Shaping a nanobody against a DUF6578 protein from Nocardiopsis

A binder for this site on the Nocardiopsis DUF6578 domain-containing protein faces a mixed chemical problem. Tryptophan and leucine side chains lie among charged residues and exposed backbone, so the binder has to cover nonpolar surface while accommodating the polar groups beside it. Here the binder is a nanobody of 118 residues. All structures and effects on binding are computed rather than measured.

The target sequence is: MRTGTAKGTAVVWVESLRLQCCGDPFSVGAQVEWYLLPAEPGDRAWLGEILDRRTLAGITHRQEHHAGSQEPEAVAGTVRRIRVVRCRYAEVRGSAQRALRPVPESTELAEASHVHGWESSAEGAQVVGYLVDLETAD

The starting nanobody is: EVQLVESGGGVVQPGGSLRLSCAASGFTLSKYEMAWYRQAAGIERELIASISDDGSARYVDSVKGRFTISRDNSENTMYLQMNSLRAEDTGLYYCARLKAGYPPEIYWGQGTLVTVSS

Modelled complex:
């Protein structure tokens, strides 16, 4: 049994609404200690609607903010890259409710050095989440 | 069936106070993360305050110490107490119900206008 976290890389999906409500701001170069879960097939199905295949294939984990869900061991790592993912939101097709969800064809990615979850929208596109390249420690 | 109706907006002088209300129907407000957004003319909506289902509140720096988000579960209503109002607080204020996930969802209210002018 391997006893320590091997040096490695992870590409982590961070939900903007979770960072906004419950997470701490972070920057490229910072050390973080995050709860990570493998990206599940259901999560990847929706992410594949808004991300191209190469980007989706690179995602290894999703960040979990503790709040009564599964609580994996925290993973220490250094933030190496942050991509902000923005989409326009629109009403759900066929729904009587006025729920707004991200529109797949509207996705734009932008590099950032610092994020906090309260980033403004850009030309009608709101932040949906972040792709974070994380270099993990032993 | 889900509705969010804001009220309490108006005209106030700098330094004044207003309390905004967001009456929710069609769902139990306390089971969701709820938020206030504002939109000044010519600018995108910005998130200014949120209250989680456990009651924890968060604020953007520009309103910390001046605004307080709260809820009354028996009235199924969320509030925003706004004190020490400034000209830059002028705008339309929207309440929102937020759902994180895959996909995330947002429900918007209709907005209530706040004007801070001398």
């Amino acid at each position: 049994m391997r006893t320590g976290t091997a040096k490695g890389t992870a590409v982590v999906w961070v939900e903007s609404l979770r960072l906004q409500c419950c997470g701490d701001p972070f920057s490229v170069g910072a050390q973080v200690e995050w709860y990570l879960l493998p990206a599940e097939p259901g999560d990847r199905a929706w992410l594949g609607e808004i991300l191209d295949r190469r980007t989706l294939a690179g995602i290894t984990h999703r960040q979990e903010h503790h709040a009564g869900s599964q609580e994996p061991e925290a993973v220490a790592g250094t933030v190496r890259r942050i991509r902000v993912v923005r989409c326009r939101y629109a009403e759900v097709r066929g729904s009587a409710q006025r729920a707004l969800r991200p529109v797949p064809e509207s996705t734009e990615l932008a590099e950032a050095s610092h994020v906090h979850g309260w980033e403004s929208s850009a030309e009608g596109a709101q932040v949906v989440g972040y792709l974070v390249d994380l270099e993990t420690a032993d | 069936e889900v509705q969010l109706v804001e009220s309490g907006g108006g005209v106030v002088q700098p330094g004044g106070s207003l309390r905004l209300s967001c009456a929710a129907s069609g769902f139990t407000l306390s089971k969701y993360e709820m938020a206030w957004y504002r939109q000044a003319a010519g600018i995108e909506r910005e998130l200014i305050a949120s209250i989680s289902d456990d009651g924890s509140a968060r604020y953007v720096d520009s309103v910390k110490g001046r605004f307080t988000i709260s809820r009354d579960n028996s009235e199924n209503t969320m509030y925003l107490q706004m004190n020490s109002l400034r000209a830059e607080d002028t705008g339309l204020y929207y309440c929102a119900r937020l759902k994180a996930g895959y996909p995330p969802e947002i429900y918007w209210g209709q907005g209530t206008l706040v004007t801070v002018s001398s």

Residues are numbered sequentially along each chain, not by an antibody scheme. In the starting model, the nanobody's CDR3 loop lies across target L17, W46 and R101, while CDR2 and nearby framework residues meet target Q20, C21 and W118. Each mutant is compared with the parent sequence, meaning the best design so far.

The first mutant, E105I in CDR3, ranks worse and is set aside. The glutamate rests against target R101 and forms a salt bridge with it, whereas isoleucine only grazes target A99 and L100. Binder Y102 and P104 also lose some packing, which suggests that the disturbance spreads along the loop.

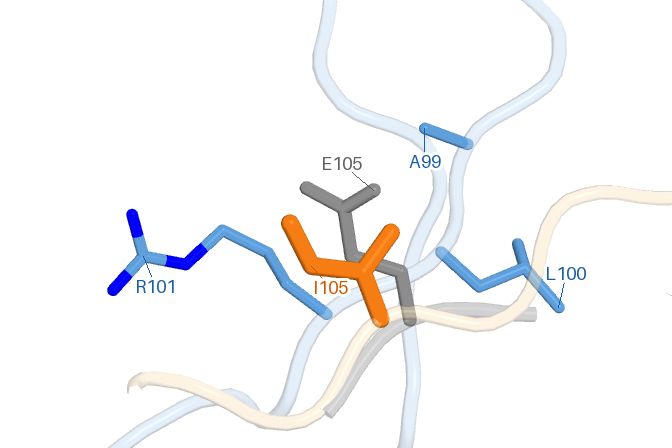
E105I is shown with target A99, L100 and R101, with the old side chain in gray, the new one in orange and target residues in blue. Throughout, dashed lines are the polar contacts of just the one model drawn; the discussion ignores those that don't recur across predictions.

P104L, one residue earlier, is expected to be a far weaker binder. Proline fits against target W46, P102 and V128, and with leucine there is no reliable model of the complex. Both residues are nonpolar, so proline's compact ring or its restraint on the backbone probably matters.

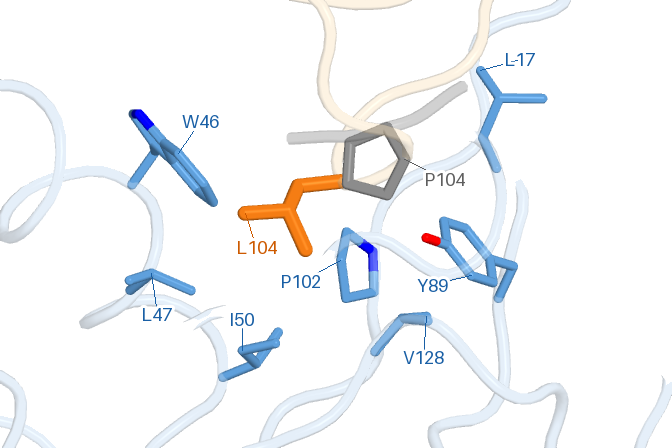
P104L is shown with target W46, P102 and V128.

With E105D, predicted binding is greatly reduced. Aspartate keeps the charge but is shorter by a methylene group and may reach target R101 poorly. The mutant cannot be placed with confidence, so this explanation is tentative.

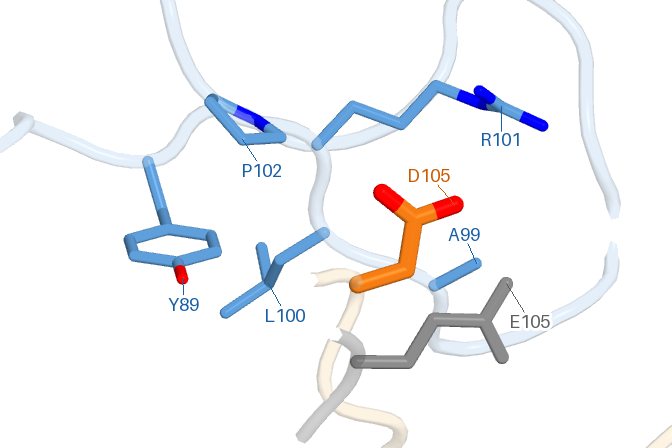
E105D is shown near target A99, L100 and R101.

The CDR3 change Y102L leaves predicted binding about the same, and tyrosine is retained. Its ring lies among target W13, E15, D43, W46, L47 and R62. Leucine keeps the contacts with W13, D43 and W46, and binder E33 gains a hydrogen bond to target Q20. A smaller hydrophobic group that still meets the tryptophans appears sufficient.

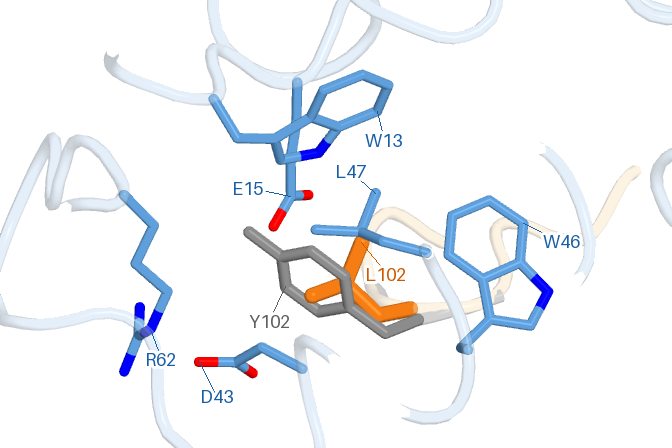
Y102L is shown among target W13, D43, W46 and their neighbors.

K99E reverses a charge in CDR3 and is computed to be favorable, so it enters the parent sequence. Both side chains merely brush target L17, and the contacts do not explain the gain. Longer-range electrostatics could contribute, since the loop binds near target R18 and R101.

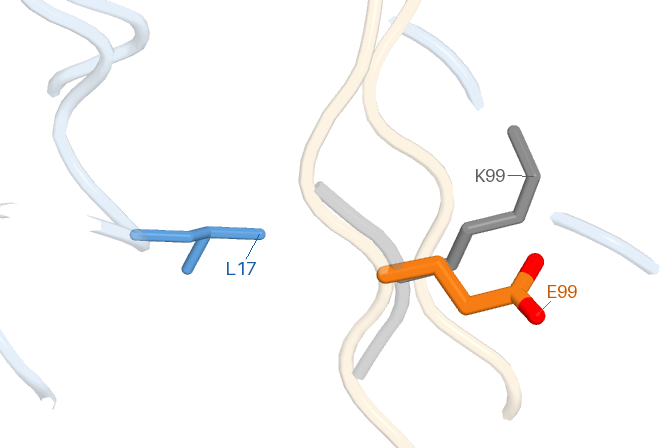
K99E is shown beside target L17.

P104R ranks far worse than this new parent sequence. The proline's contacts with target W46, P102 and V128 give way to an uncertain binding mode. As with leucine, the ring is lost, and arginine also brings a charge to a nonpolar patch.

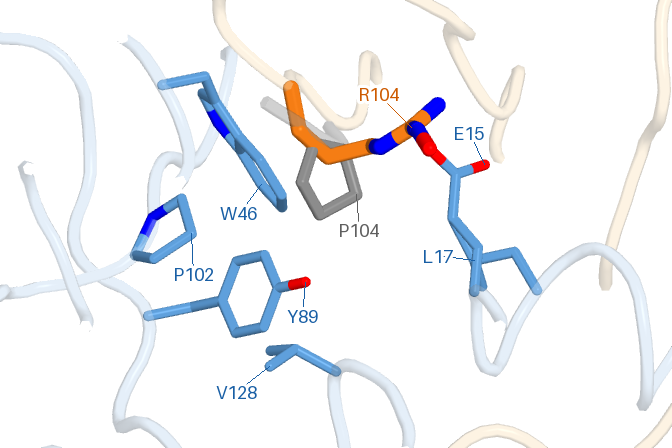
P104R is shown with target W46, Y89, P102 and V128.

Near the start of CDR3, L98Y is computed to be strongly unfavorable. Leucine makes a hydrophobic contact with target L17, but the tyrosine mutant finds no dependable placement. Its larger, rigid ring may not fit the available space.

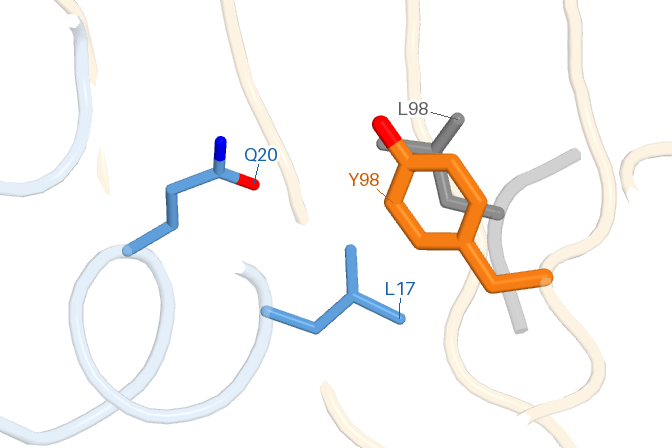
L98Y is shown with target L17 and Q20.

E99D improves predicted binding and is carried forward. Aspartate, like glutamate, has only marginal contact with target L17. Elsewhere, binder E44 and S50 gain hydrogen bonds to target S121 and Q20, respectively, while binder P104 and Y107 lose packing against target V128 and Q97. The shorter acid may keep an electrostatic benefit while letting the nanobody settle a little differently.

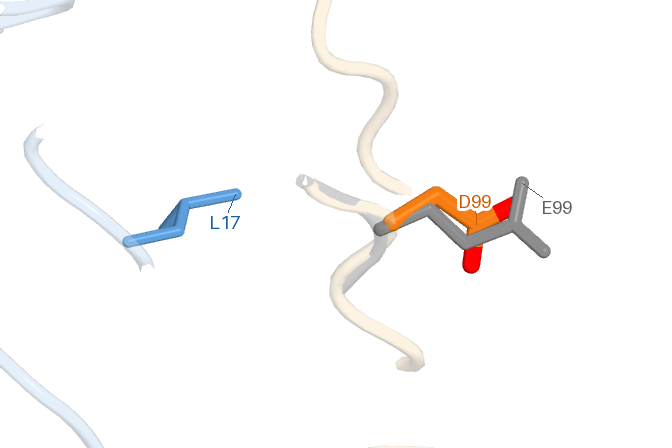
E99D is shown beside target L17.

The CDR3 mutant P103Q is expected to be a much weaker binder. Proline lies against target W46 and R101, and glutamine yields no trustworthy complex. The adjacent prolines at binder positions 103 and 104 plausibly hold the loop in a shape that suits this tryptophan.

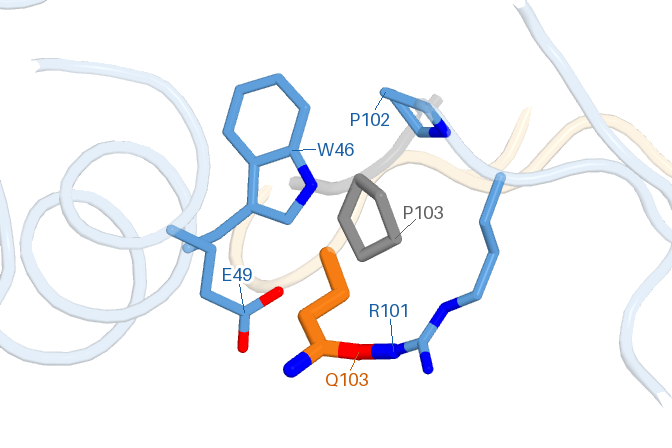
P103Q is shown with target W46, E49, R101 and P102.

In CDR2, S50L ranks about level with the parent sequence and is not adopted. It exchanges serine's hydrogen bond to target Q20 for packing against target C21 and W118. Other contacts shift in both directions: binder E33, for example, loses its bond to target Q20 but gains contact with target L17. The nonpolar gains seem to balance the losses.

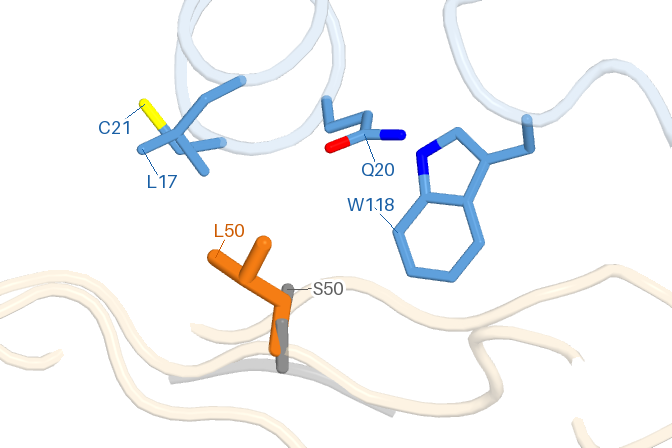
S50L is shown with target Q20, C21 and W118.

E105I, now made in the parent sequence carrying D99, ranks better and is kept. Isoleucine gives up the salt bridge but this time stays against target R101, whose long side chain offers nonpolar surface. Binder I106 and Y107 gain packing against target L100 and Q97, and binder W108 gains a hydrogen bond to target E91, although binder P103 loses contact with R101. The same change is unfavorable in the starting model, and the two backgrounds differ only at position 99. The value of a substitution can therefore depend on another residue in the loop.

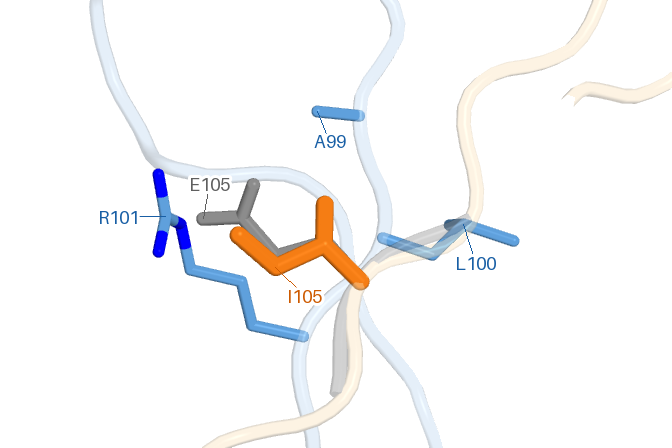
E105I is shown with target A99, L100 and R101.

Predicted binding is reduced by the neighboring change, I106L. Leucine preserves the contact with target Y89 and the backbone hydrogen bond with target L100, but no longer packs against L100. Hydrogen bonds from binder S50 to target Q20 and from binder W108 to target E91 also disappear. The two residues are isomers, so the position of the branch is the likely cause.

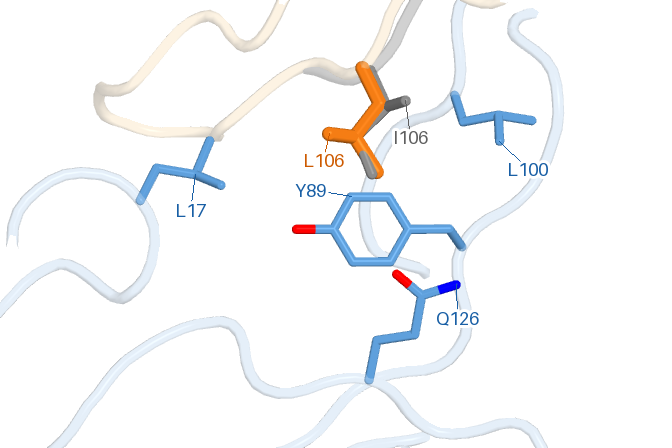
I106L is shown with target Y89 and L100.

L98I makes the opposite exchange and ranks far worse. Either residue contacts target L17, yet binder I106 and Q110 lose their packing against target L100 and R98. These losses hardly account for so large an effect. Together with L98Y, the result suggests that position 98 needs leucine's particular shape.

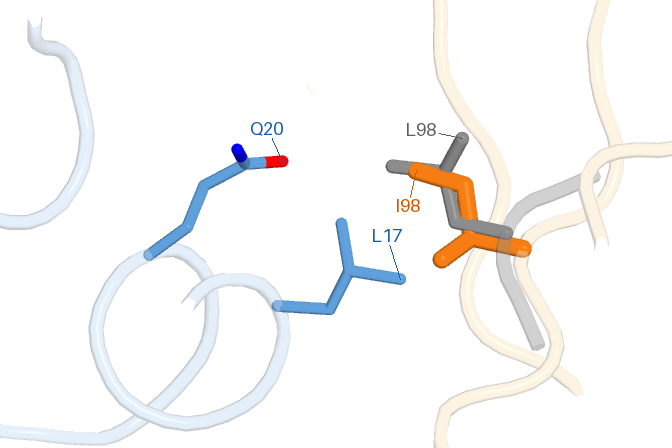
L98I is shown with target L17 and Q20.

The CDR2 change R58G is computed to be unfavorable. Arginine donates hydrogen bonds to the backbone of target L19, Q20, C21 and G23 and lies against C21, C22 and W118. Glycine leaves only a faint contact with W118, and binder E33 and S50 lose their bonds to target Q20. The arginine thus appears to organize this polar region.

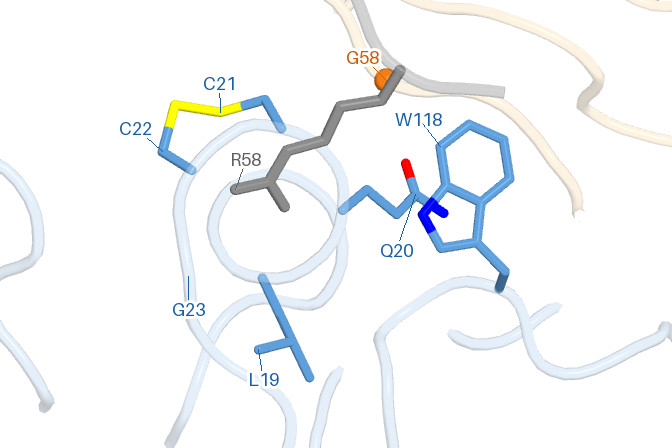
R58G is shown with target L19 through G23 and W118.

With S50K, predicted binding falls sharply. Lysine still forms a hydrogen bond to target Q20, but binder E33 and L47 lose contacts with that residue, and binder R58 loses its bond to the backbone of target L19. Because leucine is tolerated here, lysine's length or its positive charge near R58 is a likelier cause than bulk alone.

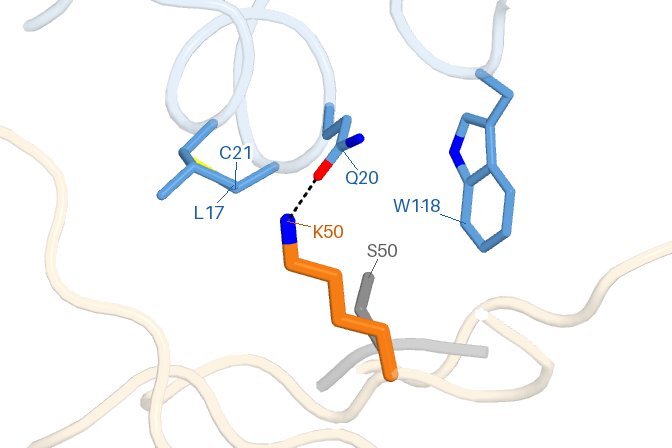
S50K is shown with target Q20, C21 and W118.

For Y102F, predicted binding is essentially unchanged, and the parent sequence stands. Phenylalanine touches the same target residues as tyrosine, including W13 and W46. As Y102L also suggests, the hydroxyl seems to contribute little.

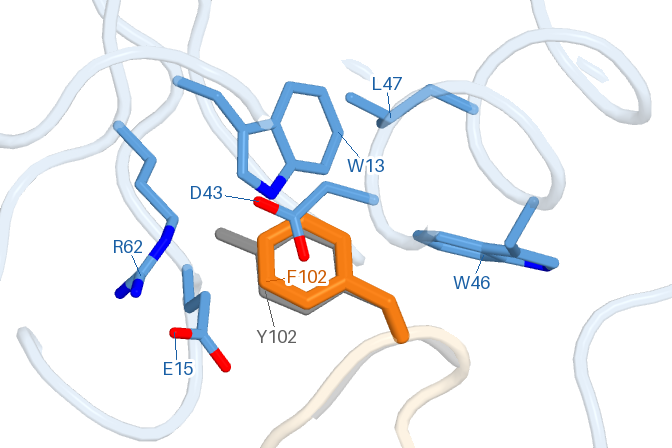
Y102F is shown among target W13, E15, D43, W46, L47 and R62.

Y59F, in CDR2, ranks about the same and is not carried forward. Either ring only skims target W118, so removing the hydroxyl alters little at the interface.

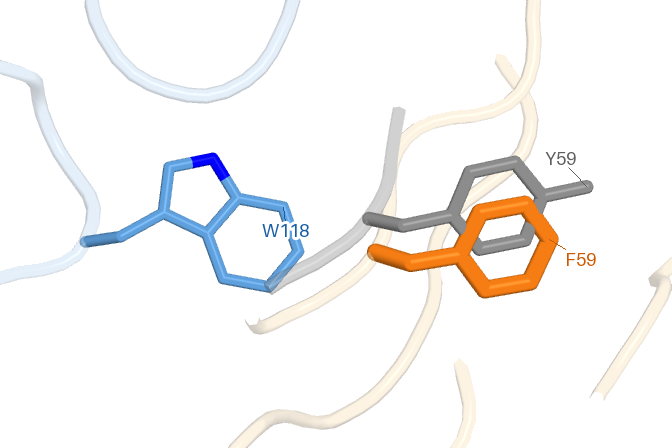
Y59F is shown beside target W118.

The best design overall is K99D+E105I, which ranks far better than the start and has a confidently predicted interface. Its sequence is: EVQLVESGGGVVQPGGSLRLSCAASGFTLSKYEMAWYRQAAGIERELIASISDDGSARYVDSVKGRFTISRDNSENTMYLQMNSLRAEDTGLYYCARLDAGYPPIIYWGQGTLVTVSS

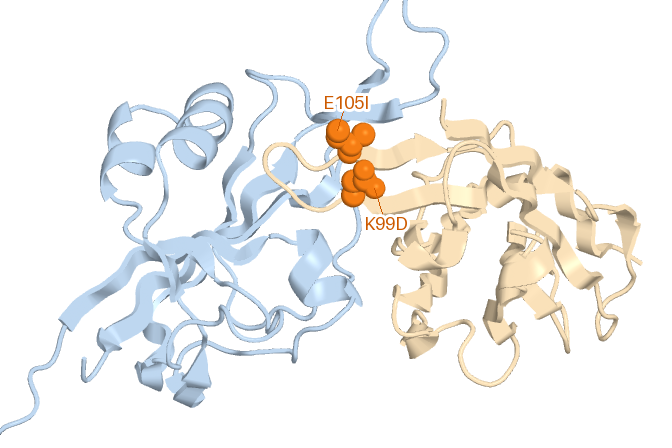
The final complex is shown with the target in pale blue, the binder in pale orange and the side chains that differ from the start as orange spheres.

The predictions favor a binder with a precisely shaped, largely nonpolar CDR3. Binder L98 meets target L17, binder P103 and P104 cover target W46, and binder I106 packs against target Y89 and L100 while pairing with the backbone of L100. Position 102 accepts tyrosine, phenylalanine or leucine against target W13 and W46. Position 99 favors an acid, with aspartate ahead of glutamate, and with D99 in place, isoleucine is preferred at 105 against target R101.

In CDR2, the models favor R58 for bonding to the target backbone around Q20, with serine or leucine at position 50. The changes they disfavor are replacing either CDR3 proline, altering the branching at 98 or 106, placing tyrosine at 98, removing the arginine at 58 and introducing lysine at 50. While position 99 remains lysine, they also disfavor exchanging E105 for aspartate or isoleucine.